# Side chains at the interface of a minibinder and N-acetylglutamate synthase

The starting design is a 94-residue helical minibinder set against N-acetylglutamate synthase, an enzyme of the GNAT family. All structures and binding changes described here are computed predictions, not experimental observations.

Target: MHIRATRSEDFPTLFDLRARTRENAMSVAELAARGITPDSAAEALHTGLVRGWLCEVDGQIVGFASGDRDGGEMLVLAVLPEYEGRGIGRALLAKVTAWPAECGHQRIWLSANPDSAVRAYGFYRHCGWVATGELVDGEEIMVYQPAG

Starting design: SPVFPPEEVRRFLALQEALLKMPLPEATEVLRELSEANLIGFLRFYVFFSRQLLRARRADAEGPRARALGRVFPAHQKVLRHRLKEMMGGGKPR

Backbone model:
Amino acid sequence: MHIRATRSEDFPTLFDLRARTRENAMSVAELAARGITPDSAAEALHTGLVRGWLCEVDGQIVGFASGDRDGGEMLVLAVLPEYEGRGIGRALLAKVTAWPAECGHQRIWLSANPDSAVRAYGFYRHCGWVATGELVDGEEIMVYQPAG
Amino acid sequence: SPVFPPEEVRRFLALQEALLKMPLPEATEVLRELSEANLIGFLRFYVFFSRQLLRARRADAEGPRARALGRVFPAHQKVLRHRLKEMMGGGKPR
């Protein structure tokens, strides 16, 4: 697998890909109806508001992640279902986690499904993330606290 | 420091002032319905400008605008960040 930084020209492909992931399976047509387009996402990247990483396997993009520059938040982590269980999510999460710390953020955080039966519950915990106990809109707020 | 065209600064200051004067539920609905073009510009403006005002507040140099902003900034930021999250492929729809 090969991890690289997302570029503005990747977004048409990423929009097709996100429609096929478990995390936010909304069609390109549904996104367009809401005014969410590859151009708007590319602009967010171009202005430096966000930074992203993606994973390629055999020349195919199979997963992606992004975080915001100023808030220290991991915004999305998604992997195609057929590529789950290969360490791709962990590798992408490491990139998205390391970048805010390099920008000087004291707190690196995300929101996640609190249901212990979903795959994400154990995944973030095994990657060094700890629930704060705060719930916002039905999701638990987690912070990165490796080593302890 | 980010550079903002003067006409964008005037437009975004006017929008921020309107949001500060309306009840919070109405303000959050306005933020939810921002066009994608206005969202990115306003997010950059809002983060930069609001931090300057809030930093002045911490230095005990508070004005009425800084106090008003401090009361609603977390709620405004939450909506704007959710919009950004949706744009990037995260978050629940709504």
């Amino acid at each position: 697998m090969h991890i690289r930084a997302t570029r503005s020209e990747d977004f048409p492909t990423l929009f097709d890909l996100r429609a096929r992931t478990r995390e936010n399976a909304m069609s390109v047509a549904e996104l367009a109806a809401r005014g969410i387009t590859p151009d708007s996402a590319a602009e967010a990247l171009h202005t430096g508001l966000v930074r992203g990483w993606l994973c390629e396997v055999d020349g195919q993009i199979v997963g992606f992640a992004s975080g915001d520059r100023d808030g220290g938040e991991m915004l999305v982590l998604a992997v195609l279902p057929e590529y789950e269980g290969r360490g791709i999510g962990r590798a992408l999460l490491a990139k998205v986690t390391a970048w805010p710390a390099e920008c000087g953020h004291q707190r690196i955080w995300l929101s996640a499904n609190p249901d212990s039966a979903v795959r994400a519950y154990g995944f973030y915990r095994h990657c060094g993330w700890v629930a704060t106990g705060e719930l916002v809109d039905g999701e638990e707020i987690m912070v990165y606290q490796p080593a302890g | 420091s980010p550079v903002f065209p003067p006409e964008e600064v005037r437009r975004f200051l006017a929008l921020q002032e309107a949001l500060l004067k309306m009840p919070l539920p109405e303000a959050t609905e306005v933020l939810r319905e921002l066009s994608e073009a206005n969202l990115i510009g306003f997010l950059r403006f809002y983060v930069f400008f609001s931090r300057q005002l809030l930093r002045a507040r911490r230095a005990d140099a508070e004005g009425p605008r800084a106090r008003a902003l401090g009361r609603v900034f977390p709620a405004h930021q939450k909506v704007l960040r959710h919009r950004l999250k949706e744009m990037m492929g995260g978050g629940k729809p709504r």

The binder's fourth helix lays Leu84 and Met88 on a nonpolar patch around the target's Val50 and Leu75, while its Arg81 and Lys85 form salt bridges with target Glu73. The third helix runs past the target's Ser40, Ala44 and Leu49. Glu36, on the second helix, reaches target Gly35 and Ser40, and the C-terminal tail trails over target Asn24 and Met26.

Each step makes its replacements in the best design so far, and they carry forward only if the prediction improves.

## The fourth helix and the nonpolar patch

Gln77→Arg is predicted to be neutral. The glutamine has no lasting contact with the target, and the arginine only grazes target Asp70 and Gly71. A positive charge near an aspartate could form a salt bridge, but none appears.

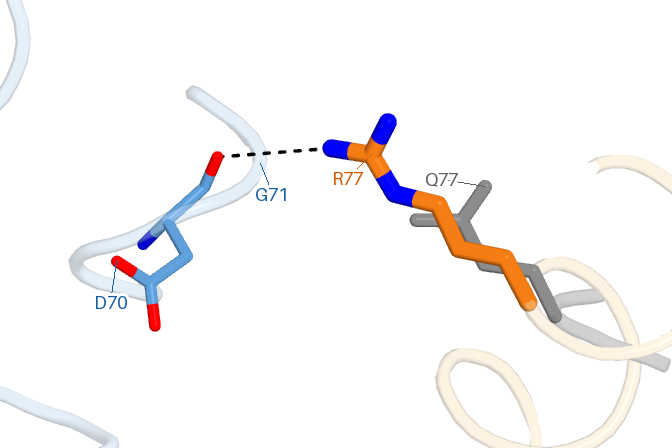
Gln77→Arg beside target Asp70 and Gly71, with the old side chain in gray, the new one in orange and target residues in blue. Only one of the repeated predictions is pictured each time, with dashes for its possible hydrogen bonds; the description keeps to bonds found in a majority of the models.

With Leu84→Thr, the design is predicted to bind far worse. Leucine nestles against the target's Leu49, Val50 and Leu75, whereas the threonine variant cannot be placed reliably. A shorter, polar side chain probably leaves these hydrophobic residues poorly covered.

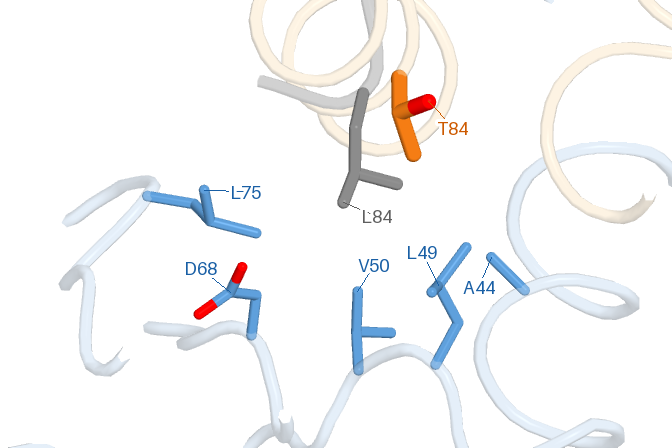
Leu84→Thr overlaid on the earlier pose, with target Leu49, Val50 and Leu75.

Met88→Ser gives a much poorer predicted binder. Methionine reaches in among target Phe11, Ala41, Val50 and Leu75; with serine, no convincing bound arrangement emerges. The likely cost is a gap where a long nonpolar chain used to sit.

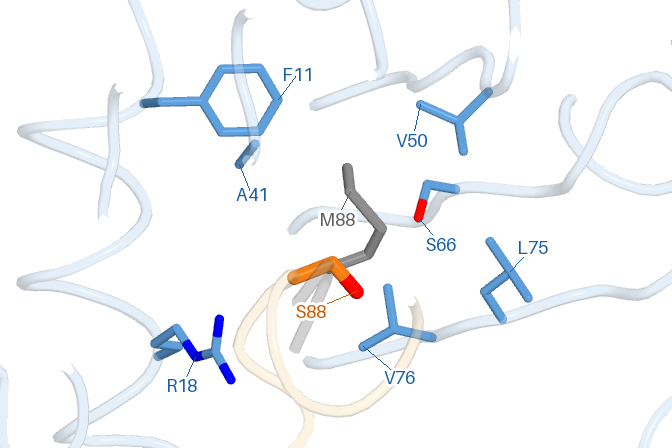
Met88→Ser overlaid on the earlier pose, with target Phe11, Ala41, Val50 and Leu75.

Met88→Trp is predicted to be strongly deleterious, and the binder's position is again uncertain. Tryptophan is hydrophobic, but its rigid rings may not fit where flexible methionine lies between target Phe11 and Val50. Together with serine, it suggests that this pocket selects for size and shape.

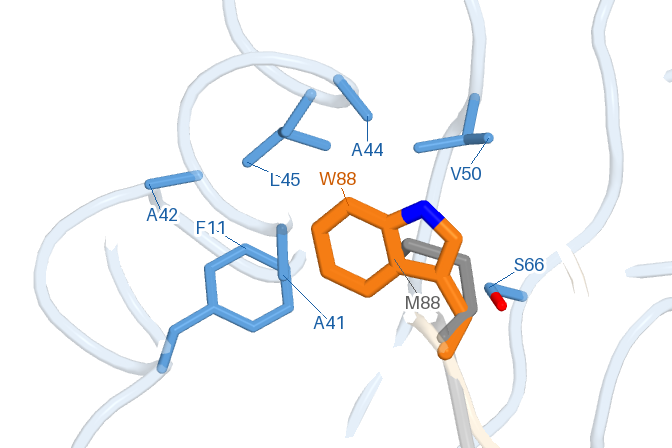
Met88→Trp overlaid on the earlier pose, with target Phe11, Ala41 and Val50.

## The second helix and the contacts beside it

Glu36→Leu leaves predicted binding about the same. The glutamate touches target Gly35 and Ser40 and hydrogen-bonds to the serine. Leucine keeps both neighbours and trades the bond for contact with target Ile36, apparently an even exchange.

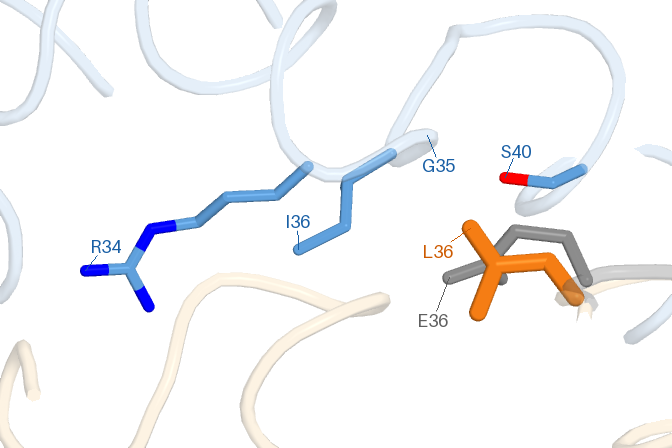
Glu36→Leu beside target Gly35, Ile36 and Ser40.

On the fourth helix, Leu84→Arg makes the modelled interface deteriorate sharply. The leucine's fit against target Leu49, Val50 and Leu75 gives way to a complex with no dependable geometry. Burying a charge is costly, so this result, like threonine's, points to a need for nonpolar packing.

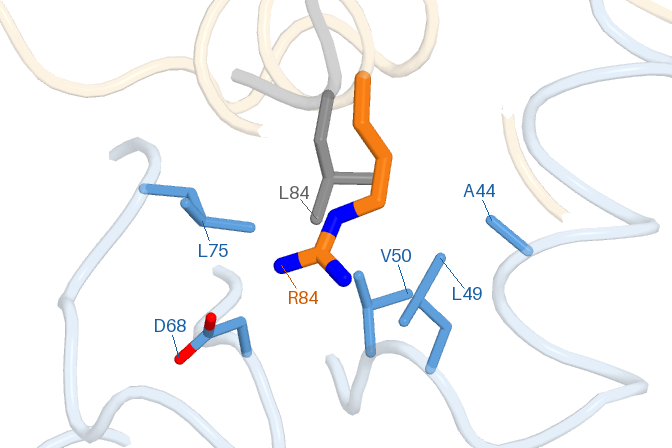
Leu84→Arg overlaid on the earlier pose, with target Leu49, Val50, Asp68 and Leu75.

Glu36→Ile is predicted to be beneficial and is carried forward. Isoleucine rests on target Gly35 and Ser40, without the glutamate's hydrogen bond. Elsewhere, binder Glu86 gains a salt bridge to target Arg34, and binder Met87 swaps contact with target Ala41 for target Ile36. Since leucine is neutral here, removing the charge seems insufficient; isoleucine's branching near the backbone may help the surrounding interface settle.

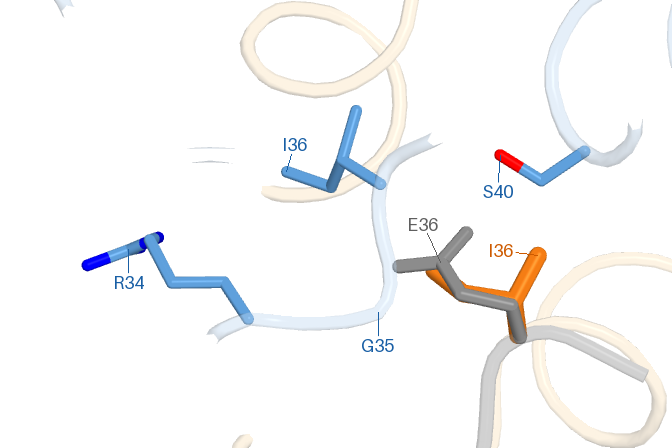
Glu36→Ile beside target Arg34, Gly35, Ile36 and Ser40.

## The third helix and the tail

Leu43→Ser and Glu86→Gln together yield a far poorer predicted binder. Serine loses the leucine's contact with target Leu49. Glutamine keeps the backbone hydrogen bond to target Arg18 and touches target Ile36, but gives up the salt bridge to Arg34. The binder's own Ile36 also leaves target Gly35 and Ser40. Either replacement, or both, could be responsible.

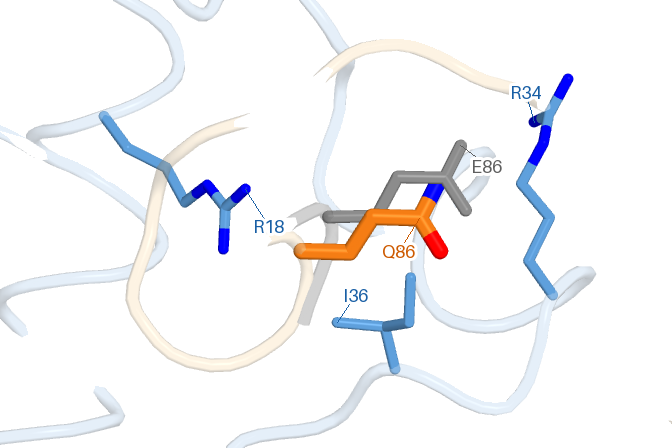
Glu86→Gln with target Arg18, Arg34 and Ile36.

With Ser50→Lys and Gly91→Tyr, the modelled interface improves, and both are kept. Position 50 has no persistent target contact before or after this step. The glycine has none either, but tyrosine lies against target Glu139, hydrogen-bonds to it and to Ser111, and uses its backbone to bond with target Arg18. The backbones of binder Gly90 and Lys92 also gain hydrogen bonds to target Asn24. A better-anchored tail is a plausible cause, though neither replacement is tested alone.

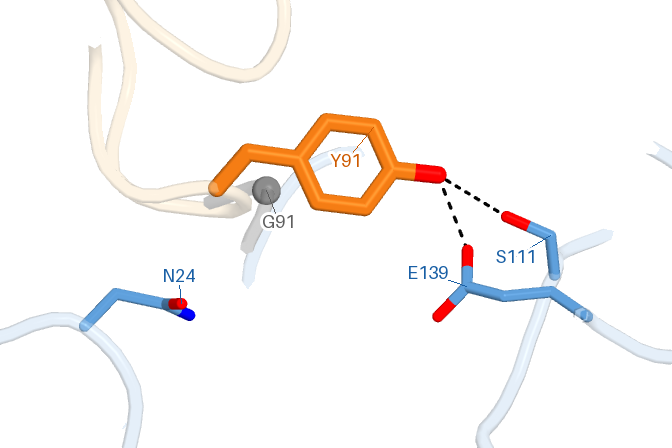
Gly91→Tyr with target Asn24, Ser111 and Glu139.

The Leu43→Gln variant is predicted to bind better and becomes the best design so far. Leucine touches only target Leu49. Glutamine preserves that contact, extends to target Glu43 and Ala44, and hydrogen-bonds to the backbone of target Ser40 and Ala44. Binder Leu39 also comes to rest on target Ile36 and Ser40, although binder Ile36 and Arg44 lose contacts. Glutamine seems long enough to pack while delivering a polar tip, a reach that serine lacks.

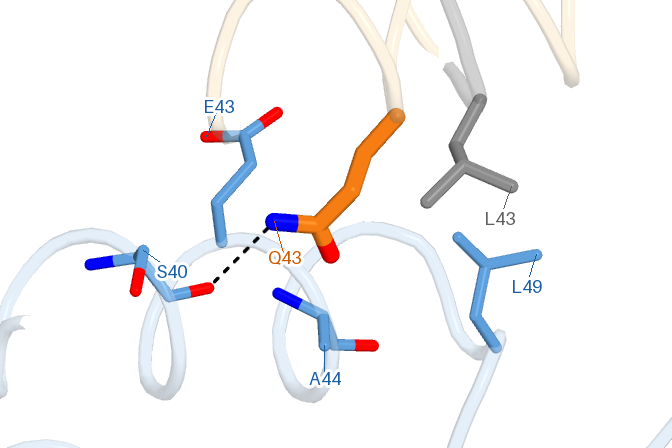
Leu43→Gln with target Ser40, Glu43, Ala44 and Leu49, the old binder overlaid on the new pose.

At the tip of the tail, Arg94→Asp is predicted to be highly deleterious. The arginine's backbone hydrogen-bonds to target Arg34, while aspartate finds no stable partner, and binder Gly89 and Gly90 lose their bonds to target Asn24. Reversing the charge may change how the tail lies, showing how a side chain could matter even where the backbone makes the contact.

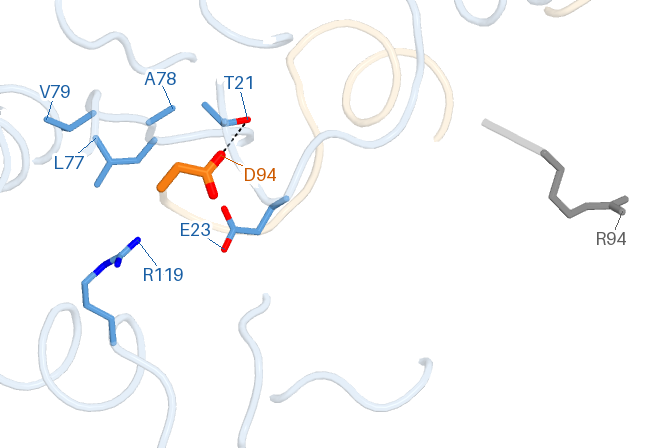
Arg94→Asp with target Thr21, Glu23 and Arg119, the old binder overlaid on the new pose.

Ile40→Trp makes a poorer predicted binder. Isoleucine spans target Asp39, Ser40 and Glu43, whereas tryptophan engages only Glu43, through packing and a hydrogen bond. Binder Arg83 also loses touch with target Ile36. The compact side chain probably follows this helical surface more closely than a broad ring can.

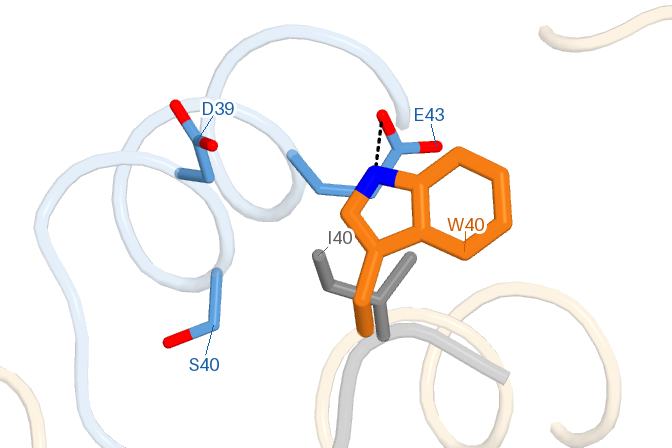
Ile40→Trp beside target Asp39, Ser40 and Glu43.

Leu39→Phe is predicted to be neutral, so leucine stays. Both side chains lean on target Ile36 and Ser40, suggesting room for either hydrophobic shape. Binder Ile36 gains contact with target Arg34, while binder Gly89 and Gly90 release target Asn24, so losing those bonds need not bring a net penalty.

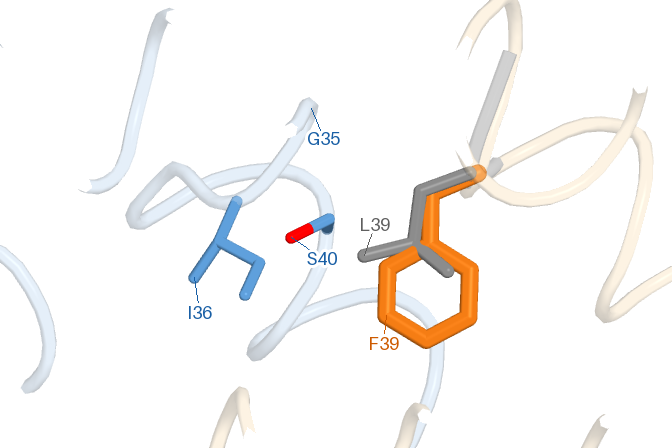
Leu39→Phe beside target Gly35, Ile36 and Ser40.

## The helical face and the flanking loops

After Lys85→Trp, the modelled interface deteriorates severely. Lysine suits this mixed site: its amine forms a salt bridge with target Glu73 and a hydrogen bond with Ser111, and its chain lies along target Leu75. Tryptophan merely brushes Glu73 and Leu75, and the binder shifts. Lost charge and added bulk may both contribute.

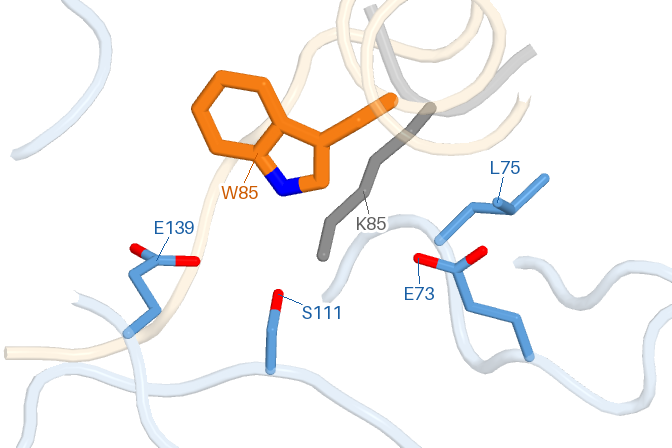
Lys85→Trp with target Glu73, Leu75 and Ser111.

Combining Ile40→Asn with Leu84→Tyr gives a design predicted to bind much worse. Asparagine keeps the isoleucine's neighbours, now hydrogen-bonding to target Asp39. Leucine by this point touches only target Val50, and tyrosine adds Ala44, Leu49 and Leu75. Yet the binder moves, parting its Met87 from target Ser40 and its Gly89 and Gly90 from target Asn24. The larger ring may act as a wedge, but the two effects cannot be separated.

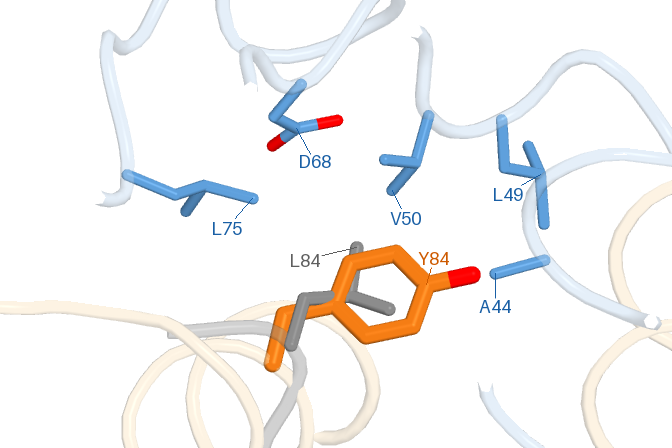
Leu84→Tyr among target Ala44, Leu49, Val50 and Leu75.

Gly89→Leu is predicted to be strongly deleterious. Glycine bonds through its backbone to target Asn24; leucine switches that bond to target Arg18 and presses against Leu14, Phe15, Arg18 and Phe64. The binder is displaced, and its Leu39 leaves target Ile36 and Ser40. Making room for a side chain here appears to cost more than the new packing returns.

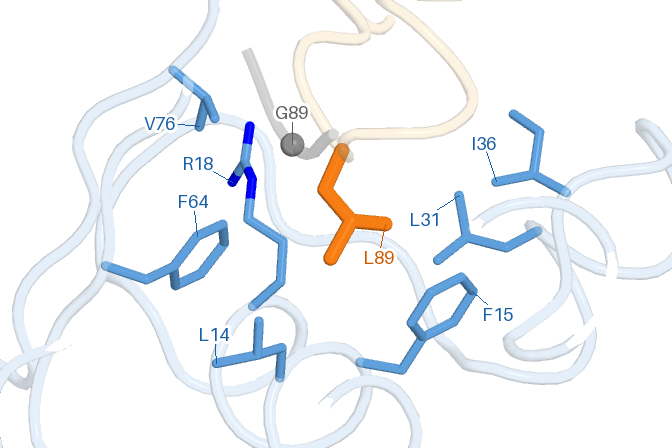
Gly89→Leu among target Leu14, Phe15, Arg18 and Phe64.

Val3→Asn, in the N-terminal loop, produces a far poorer predicted binder. Neither residue holds a contact with the target. Binder Leu39 loses its packing, and binder Ile40 exchanges target Asp39 for Ala44 and Leu49, but the contacts do not explain why a remote replacement has so large an effect.

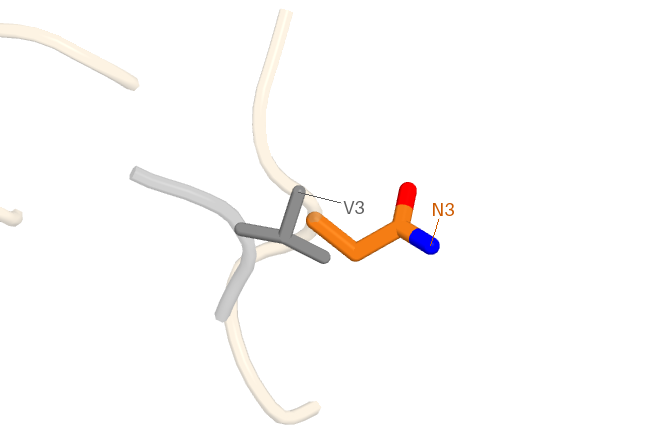
Val3→Asn, the old binder overlaid on the new pose, with no target residue near enough to draw.

## What this target wants from a binder

The best design overall carries Glu36→Ile, Leu43→Gln, Ser50→Lys and Gly91→Tyr. It is predicted to bind far better than the starting design, and its interface is modelled with confidence.

Final design: SPVFPPEEVRRFLALQEALLKMPLPEATEVLRELSIANLIGFQRFYVFFKRQLLRARRADAEGPRARALGRVFPAHQKVLRHRLKEMMGGYKPR

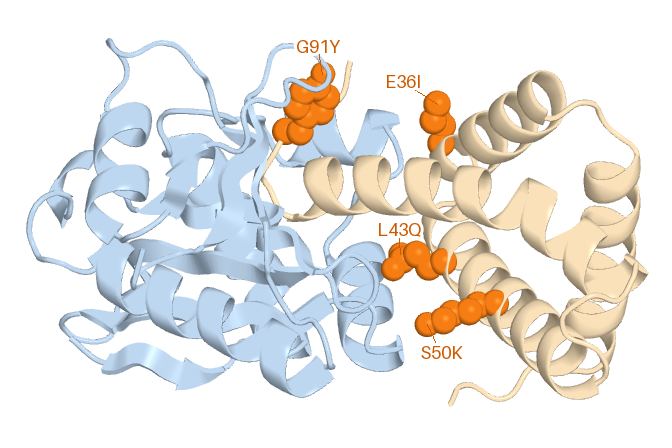
The whole final complex, with the target in pale blue, the binder in pale orange and side chains that differ from the start as orange spheres.

Some contacts change along the way. In this complex, binder Lys50 forms a salt bridge with target Asp70, Tyr91 retains only its backbone bond to target Arg18, and binder Ile36 no longer makes a steady contact. The predictions favor isoleucine at 36 and the Lys50 and Tyr91 pair, but the reasons remain tentative.

On the binder's fourth helix, they favor medium-sized nonpolar side chains, Leu84 and Met88, over the target's Val50 patch, with Lys85 reaching target Glu73. On the third helix, they favor a compact Ile40 and a Gln43 that both packs and bonds to the target's backbone, while position 39 accepts leucine or phenylalanine. In the tail, they favor keeping Gly89 and Arg94.

The predictions argue against polar or charged residues in the nonpolar patch, tryptophan at binder positions 40, 85 or 88, a bulky residue at 89 and an acid at 94. They also caution against assuming that a position away from the interface, such as binder Val3, is free to change.